# Fitting a nanobody to a mixed surface on a DUF6894 protein

Burying oily side chains favors binding, while burying an unpaired charge is costly. This site on a DUF6894 domain-containing protein from Bradyrhizobium sp. LMTR 3 posed both problems at once, with hydrophobic and charged residues mingled along a helix and the neighboring strands and loops. All structures and binding calls here came from prediction, and none was measured.

The target: MPRYYFDLCENNELAVDEEGLELPNMRAVQIEAARSLVDIARHAVWTGAETILGHQMSIQVRDGSGPVLQAKFTFELEKHRQ

The starting nanobody: QVQLQESGGGLVQPGGSLRLSCAASGRIFNIYLMSWFRQAPGKEREFVAVAFWFVDETFYADSVQGRFTVSRDDAKNTVYLQMNSLKPEDTAVYYCAIRAMDPGFKRKTYWGQGTQVTVSA

Predicted complex (target, then binder):
């Protein structure tokens, strides 16, 4: 069964997925990429990190042959006080 | 920290059924992905099923499709593997696994200790 690696790119920092995860098909890979991205964003909010506020986060998926797909999340706050 | 405990294994005759449980405890960031794997003696660990709560989708290995079903009880943080029409080839130690994010944004797989399933006359 193929093993896929889900690297996080945030604020010019790369967190390498050293373990990877065995998944049976590309649908599962797409779901896991999306889940990882949402979970990272939620964790950043709970820890008070500023990474969610006007920054872009991405999950870069690779396998033994190289890049497979990428999932991106962009969150922006626009202040409308006078 | 995530702790997993499988239960419900045992000895069963071919054609029988068992329900495995995987109870998760501790700090859980990602209950939305839980997987089942199995390992027979002298063989590599084999994928059985993965469940994604985020989109309510479950995927099965071809060898168990139609015979095994994943379900859950969110109130108990417990996932089940219902195994029907069991065959001698299903004999293995069954593991549950959760992929979660540790502090510091590292993704890590947490494994249970396993529960033995033996299908024999």
């Amino acid at each position: 069964m193929p093993r896929y690696y889900f690297d996080l790119c945030e604020n010019n920092e790369l967190a390498v997925d050293e373990e990877g995860l065995e998944l049976p098909n590309m649908r599962a890979v797409q779901i896991e990429a999306a889940r990882s991205l949402v979970d990272i964003a939620r964790h950043a909010v709970w820890t008070g990190a500023e990474t969610i506020l006007g920054h872009q986060m991405s999950i870069q998926v690779r396998d033994g042959s190289g890049p497979v797909l990428q999932a991106k999340f962009t969150f922006e706050l626009e202040k409308h006080r006078q | 920290q995530v702790q997993l405990q499988e239960s419900g294994g045992g000895l069963v005759q071919p054609g029988g059924s068992l329900r495995l449980s995987c109870a998760a405890s501790g700090r859980i960031f990602n209950i939305y992905l839980m997987s089942w794997f199995r390992q027979a003696p002298g063989k590599e660990r084999e994928f059985v099923a993965v469940a994604f709560w985020f989109v309510d989708e479950t995927f099965y290995a071809d060898s168990v499709q139609g015979r095994f079903t994943v379900s859950r009880d969110d109130a108990k943080n417990t996932v089940y593997l219902q195994m029907n029409s069991l065959k001698p080839e299903d004999t293995a130690v069954y593991y549950c696994a959760i992929r979660a994010m540790d502090p510091g944004f590292k993704r890590k797989t947490y494994w249970g200790q396993g529960t033995q399933v033996t299908v024999s006359a």

Numbering runs sequentially along each chain, not by an antibody scheme. Every replacement was made in the binder, starting from the best design so far.

## CDR2 and the helix

The first step changed phenylalanine 52 to leucine, phenylalanine 59 to isoleucine and arginine 107 to leucine. Both rings had rested on the target's Ala28 and Ile31, and the arginine had hydrogen-bonded to its Phe6 and Ala15 backbone. Together, these replacements greatly weakened predicted binding. No reliable pose emerged, so none could be singled out.

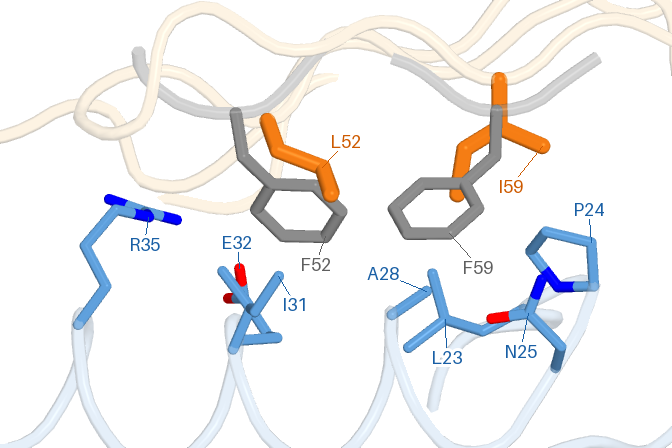
Phenylalanine 59 to isoleucine and phenylalanine 52 to leucine near the target's Pro24, Ala28 and Ile31, with old side chains gray, new ones orange and target residues blue. Throughout, dashed lines are the polar contacts of just the one model drawn; the text goes by what most predictions agree on, which may be fewer bonds.

Next came asparagine 30 to tryptophan, phenylalanine 59 to leucine and lysine 108 to tyrosine. Phe59 had covered the target's Pro24 and the start of the helix, while the other two only grazed the target. Given these, the binder was expected to bind far worse. Its placement was too uncertain to explain why.

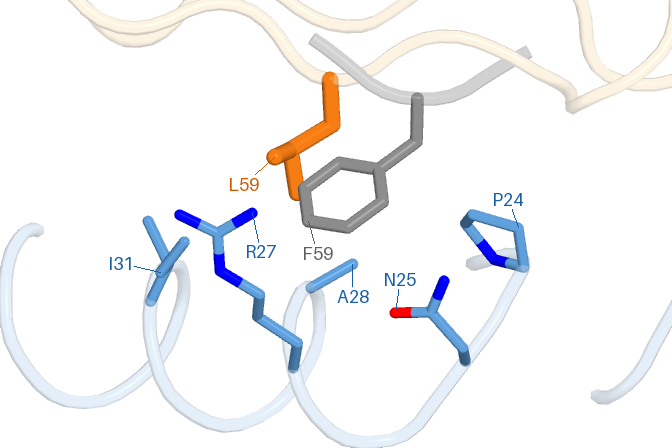
Phenylalanine 59 to leucine beside the target's Pro24, Arg27 and Ile31.

The third step combined tyrosine 32 to asparagine, valine 55 to isoleucine and threonine 109 to aspartate. The originals had met the target's Arg35, Ile31 and Glu19, respectively. Grafting these on loosened the modelled grip. The pose was unresolved, though aspartate may have been repelled by Glu19.

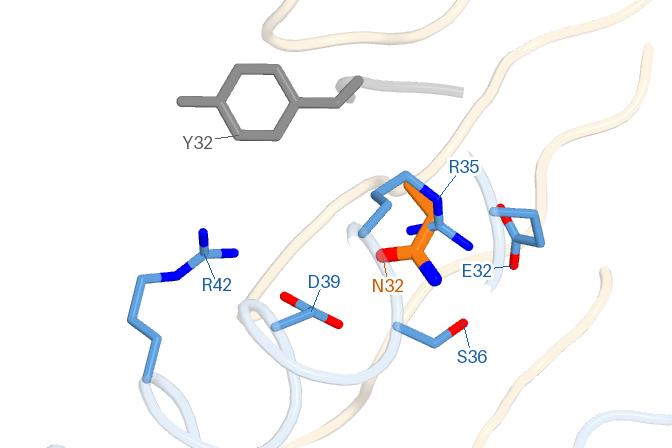
Tyrosine 32 to asparagine, laid onto the earlier pose, near the target's Glu32, Arg35 and Asp39.

Phenylalanine 29 to alanine, phenylalanine 59 to tyrosine and lysine 108 to glutamate followed. Phe59 had lain over the target's Pro24, while Phe29 and Lys108 brushed its Arg42 and Glu19. With these swapped in, the design ended up a much weaker predicted binder. No dependable pose formed, but another acid near Glu19 was a plausible liability.

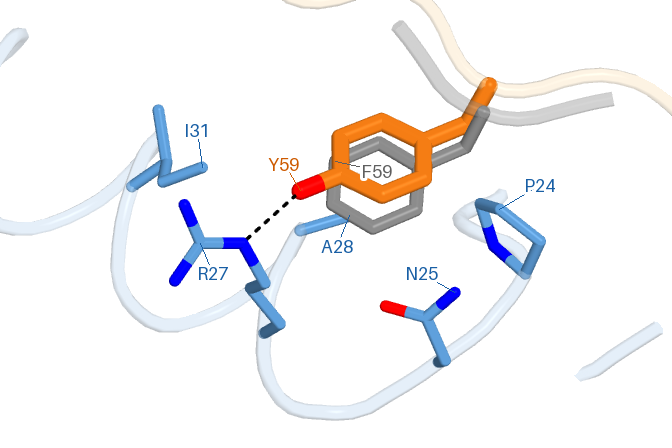
Phenylalanine 59 to tyrosine beside the target's Pro24, Asn25 and Arg27.

## CDR1 and the helix's charges

The fifth step tried tyrosine 32 to histidine, phenylalanine 52 to tyrosine and arginine 107 to leucine. The rings had leaned on the target's helix, Tyr32 at Arg35, and the arginine had bonded to strand backbone. Predicted binding stayed about the same, and the set was dropped. His32 hydrogen-bonded to the target's Glu32 and Asp39, Tyr52 bonded to its Ala28 backbone, and Leu107 touched its Phe6. These gains perhaps offset the arginine's lost bonds.

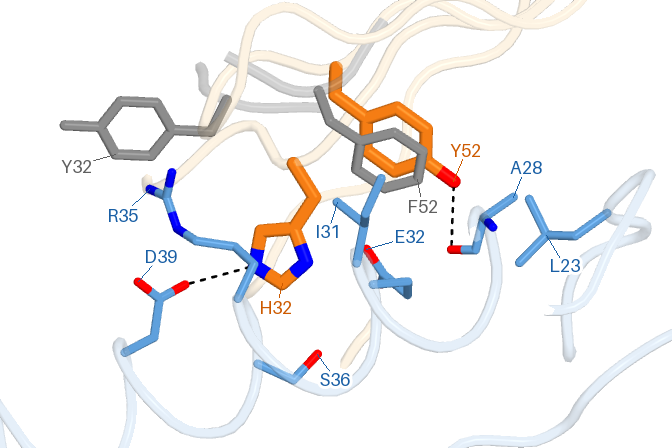
Phenylalanine 52 to tyrosine and tyrosine 32 to histidine near the target's Ala28, Glu32 and Asp39.

Then came tyrosine 32 to phenylalanine and leucine 33 to phenylalanine. Both originals had touched the target's Arg35, and Leu33 also its Leu21. With this pair, the binder was expected to bind far worse. There was no trustworthy pose; a nonpolar ring among charges, or crowding at 33, could have been responsible.

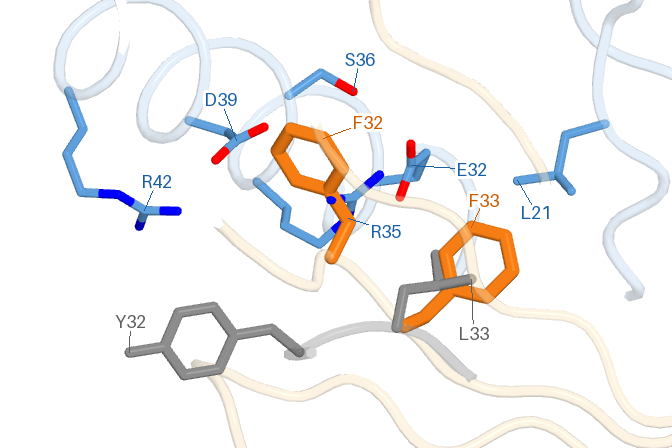
Tyrosine 32 and leucine 33 to phenylalanine, laid onto the earlier pose, near the target's Leu21 and Arg35.

The seventh step paired tyrosine 32 to histidine with phenylalanine 52 to leucine, where the old rings had met the target's Arg35 and its Ala28, Ile31 and Glu32. Grafting them on improved the modelled grip, and both were kept. His32 again bridged the target's Glu32 and Asp39, while Leu52 still covered Ala28 and Ile31. Histidine's polar ring probably suited those acids, though neither replacement was tested alone.

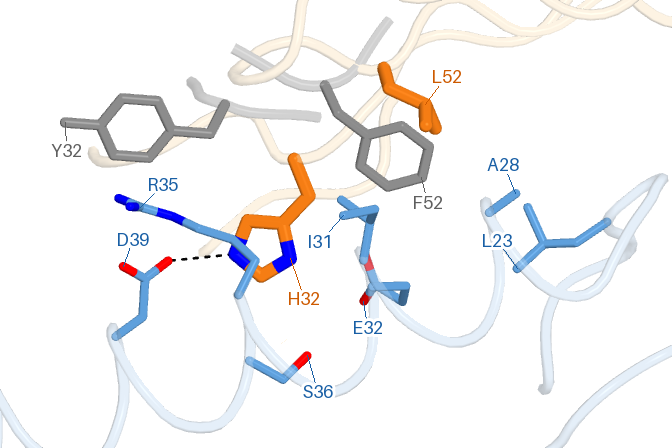
Tyrosine 32 to histidine and phenylalanine 52 to leucine near the target's Ile31, Glu32 and Asp39.

## CDR3 and the acidic loop

Threonine 58 to isoleucine came with arginine 107 to leucine and threonine 109 to asparagine. Thr58 had no steady contact, Arg107 had engaged the target's Phe6, and Thr109 had bonded to its Glu19. Swapping these in gave a stronger predicted binder, and all were carried forward. Leu107 settled against the target's Leu8 and Ser36, and Asn109 bonded to its Gly20 backbone, while Ile58 stayed clear. Leucine plausibly matched the oily strand surface.

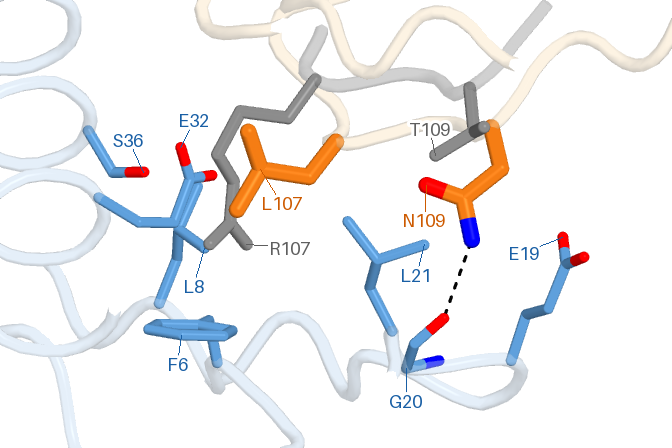
Arginine 107 to leucine and threonine 109 to asparagine near the target's Phe6, Leu8, Glu19 and Gly20.

The ninth step changed phenylalanine 29 to aspartate and lysine 108 to arginine, neither then in steady contact. Computed binding was essentially unchanged, and neither was kept. Asp29 only skimmed the target's Arg35 and Arg108 found no lasting partner, which may explain the indifference.

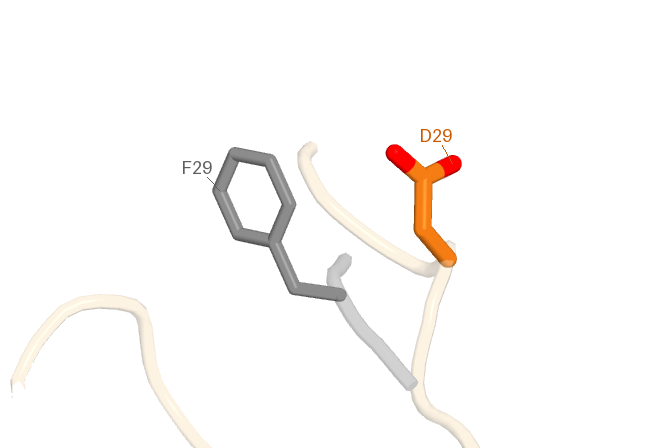
Phenylalanine 29 to aspartate, with no target residue close enough to draw.

Next were isoleucine 31 to serine, leucine 33 to methionine and asparagine 109 to leucine. The originals had grazed the target's Arg35, touched its Leu21 and bonded to its Gly20, respectively. So altered, the binder was expected to bind far worse. Met33 reached the target's Glu32, His32 lost its bond to that acid, and Leu109 gave up the Gly20 bond. Disturbed hydrogen bonding was a likely cost.

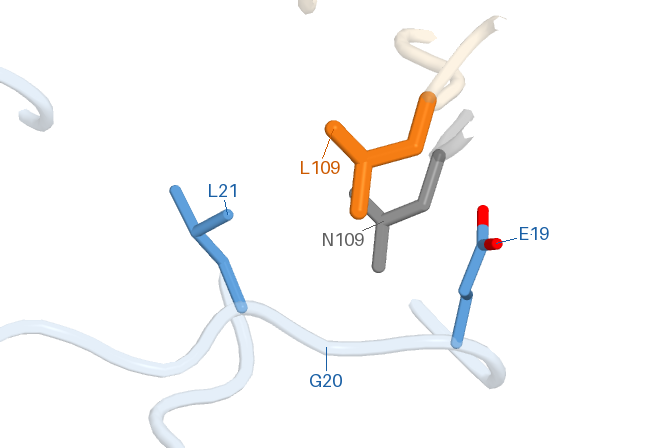
Asparagine 109 to leucine beside the target's Glu19, Gly20 and Leu21.

Phenylalanine 54 to glutamate, arginine 99 to alanine and asparagine 109 to arginine followed. Phe54 had rested on the target's Arg35, Arg99 had paired with its Asp17 and Glu32, and Asn109 had bonded to its Gly20. Grafting these on loosened the predicted grip. Glu54 formed a salt bridge with Arg35 and Arg109 took over Asp17, but these apparently could not replace the ring and Arg99's twin pairing.

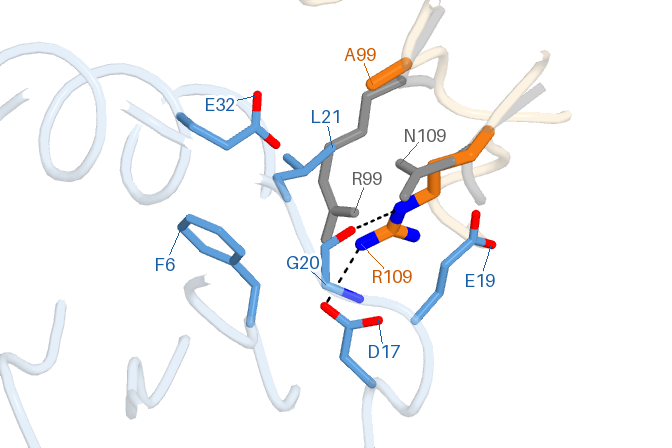
Asparagine 109 to arginine and arginine 99 to alanine near the target's Asp17, Gly20 and Glu32.

## Across the three binding loops

The twelfth step combined histidine 32 to phenylalanine, glutamate 57 to glutamine and leucine 107 to phenylalanine. His32 had bridged the target's helix acids, Glu57 had paired with its Arg27, and Leu107 had touched its Leu8. The result was a much weaker predicted binder, without a settled pose. Phenylalanine cannot make histidine's hydrogen bonds, nor glutamine a salt bridge, so either loss may have mattered.

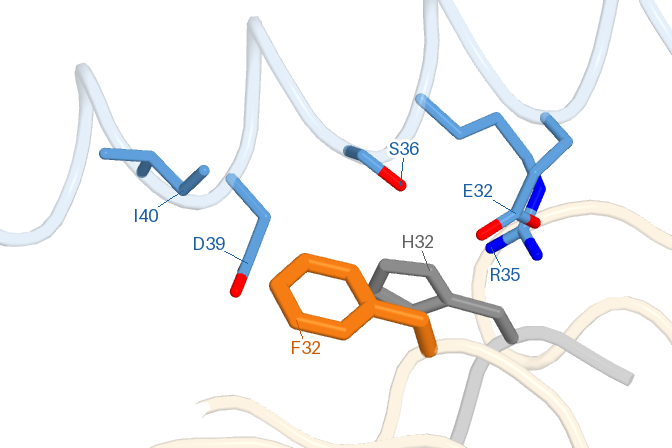
Histidine 32 to phenylalanine near the target's Glu32, Arg35 and Asp39.

Tryptophan 53 to leucine, alanine 100 to lysine and lysine 108 to arginine changed residues with no steady target contact. Together they strengthened predicted binding and were retained. Only Arg108 engaged directly, pairing with the target's Glu19, while the binder's Phe54 spread onto the target's Ala34 and Val38. Arg108 had found no partner in step nine, so its companions perhaps repositioned the loops.

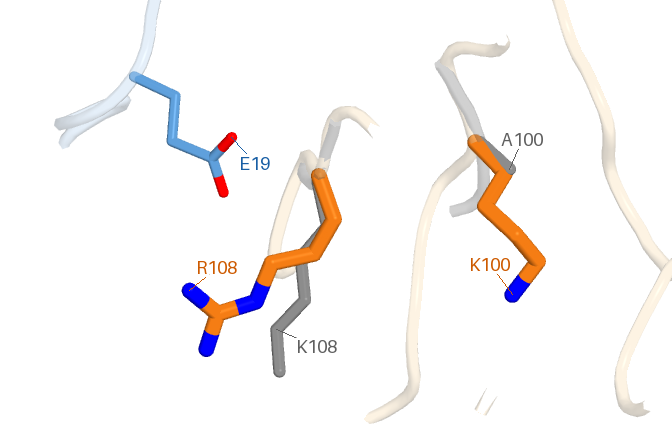
Lysine 108 to arginine and alanine 100 to lysine, with the target's Glu19.

Then came phenylalanine 54 to leucine, leucine 107 to valine and arginine 108 to glutamine. The originals had engaged the target's helix, its Phe6 and Leu8, and its Glu19, respectively. Given these, the binder was expected to bind far worse. No pose was credible, but shrinking two hydrophobic side chains while removing a charge probably sacrificed too much.

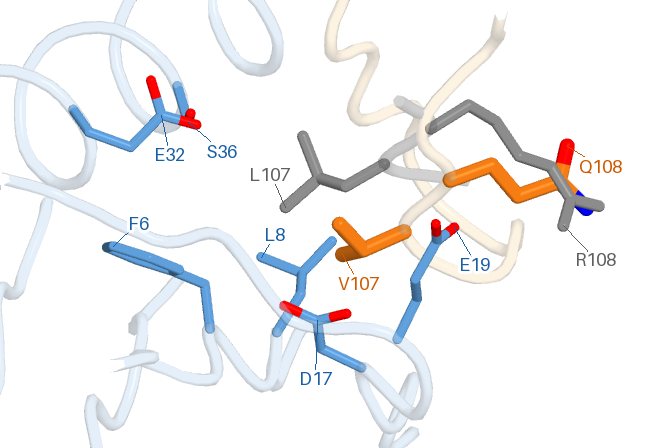
Leucine 107 to valine and arginine 108 to glutamine near the target's Phe6, Leu8 and Glu19.

Valine 55 to tryptophan, methionine 101 to leucine and phenylalanine 105 to aspartate came next. Val55 had touched the target's Ile31, Met101 its Leu8, Ser36 and Asp39, and Phe105 its Glu10, Ile40 and His43. Grafting these on loosened the modelled grip. Trp55 still met Ile31, but Leu101 kept only Asp39, and Asp105 sat near Glu10, suggesting both lost packing and repulsion.

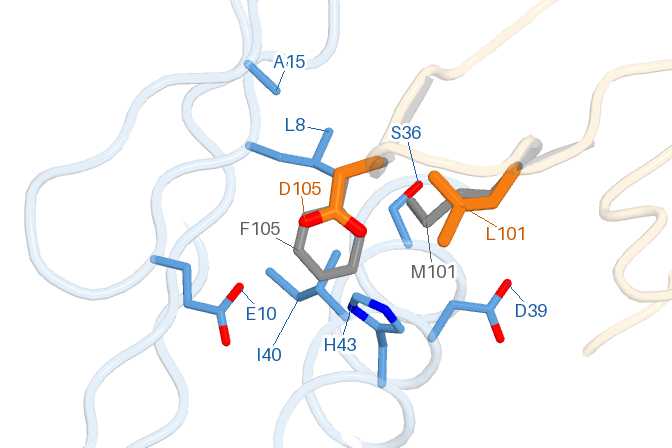
Phenylalanine 105 to aspartate and methionine 101 to leucine near the target's Glu10, Asp39 and Ile40.

## CDR2 and the start of the helix

Leucine 52 to serine was paired with glutamate 57 to aspartate. Leu52 had covered the target's Ala28 and Ile31, and Glu57 had bridged to its Arg27. Swapping these in left a far weaker predicted binder. Asp57 preserved the salt bridge, whereas Ser52 hardly reached the helix and neighboring contacts fell away, making lost hydrophobic bulk the likelier cause.

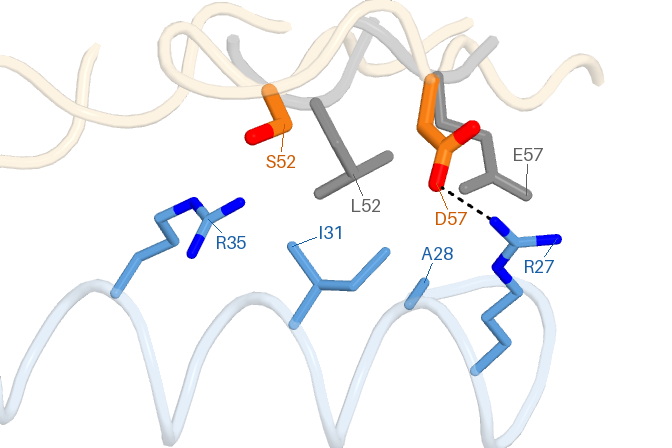
Glutamate 57 to aspartate and leucine 52 to serine near the target's Arg27, Ala28 and Ile31.

Another step brought isoleucine 28 to leucine, phenylalanine 29 to aspartate and phenylalanine 59 to isoleucine. Only Phe59 had steady contacts, with the target's Pro24, Asn25, Arg27 and Ala28. The set strengthened predicted binding and was kept. Ile59 touched only Pro24 and the others stayed clear, so the contacts did not explain the gain. Ile59 had also appeared in the much weaker first variant, suggesting that context mattered.

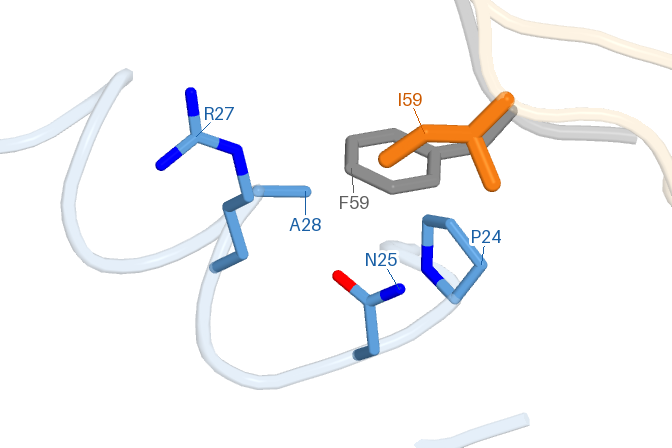
Phenylalanine 59 to isoleucine beside the target's Pro24, Asn25, Arg27 and Ala28.

## The whole interface

That design was the best overall, predicted to bind far better than the start and with a confidently modelled interface.

Its sequence: QVQLQESGGGLVQPGGSLRLSCAASGRLDNIHLMSWFRQAPGKEREFVAVALLFVDEIIYADSVQGRFTVSRDDAKNTVYLQMNSLKPEDTAVYYCAIRKMDPGFKLRNYWGQGTQVTVSA

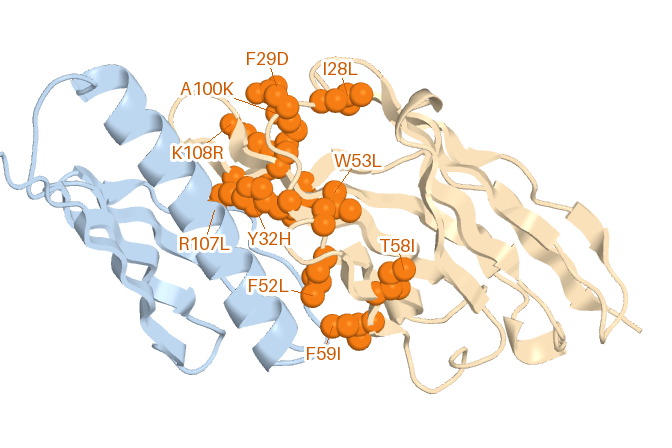
The final complex, with the target pale blue, the binder pale orange and side chains differing from the start as orange spheres.

The predictions favored hydrophobic cover on the target's oily patches: the binder's Leu52, Phe54 and Val55 around the target's Ile31, Leu33 on its Leu21, Leu107 on its Phe6 and Leu8, and Phe105 on its Ile40 and His43. The binder's Phe47, Val50 and Ile59 surrounded the target's Pro24.

Between those patches, they favored matched polar partners: the binder's His32 between the target's Glu32 and Asp39, Arg99 with its Asp17 and Glu32, Arg108 with its Glu19, Asn109 at its Gly20 backbone, and an acid at 57 facing its Arg27.

The modelled results argued against phenylalanine at binder position 32, larger side chains at 33, a small polar residue at 52, removal of Arg99, and acids near the target's Glu10 or Glu19. Because the replacements always came in groups, these remain inferences about each position.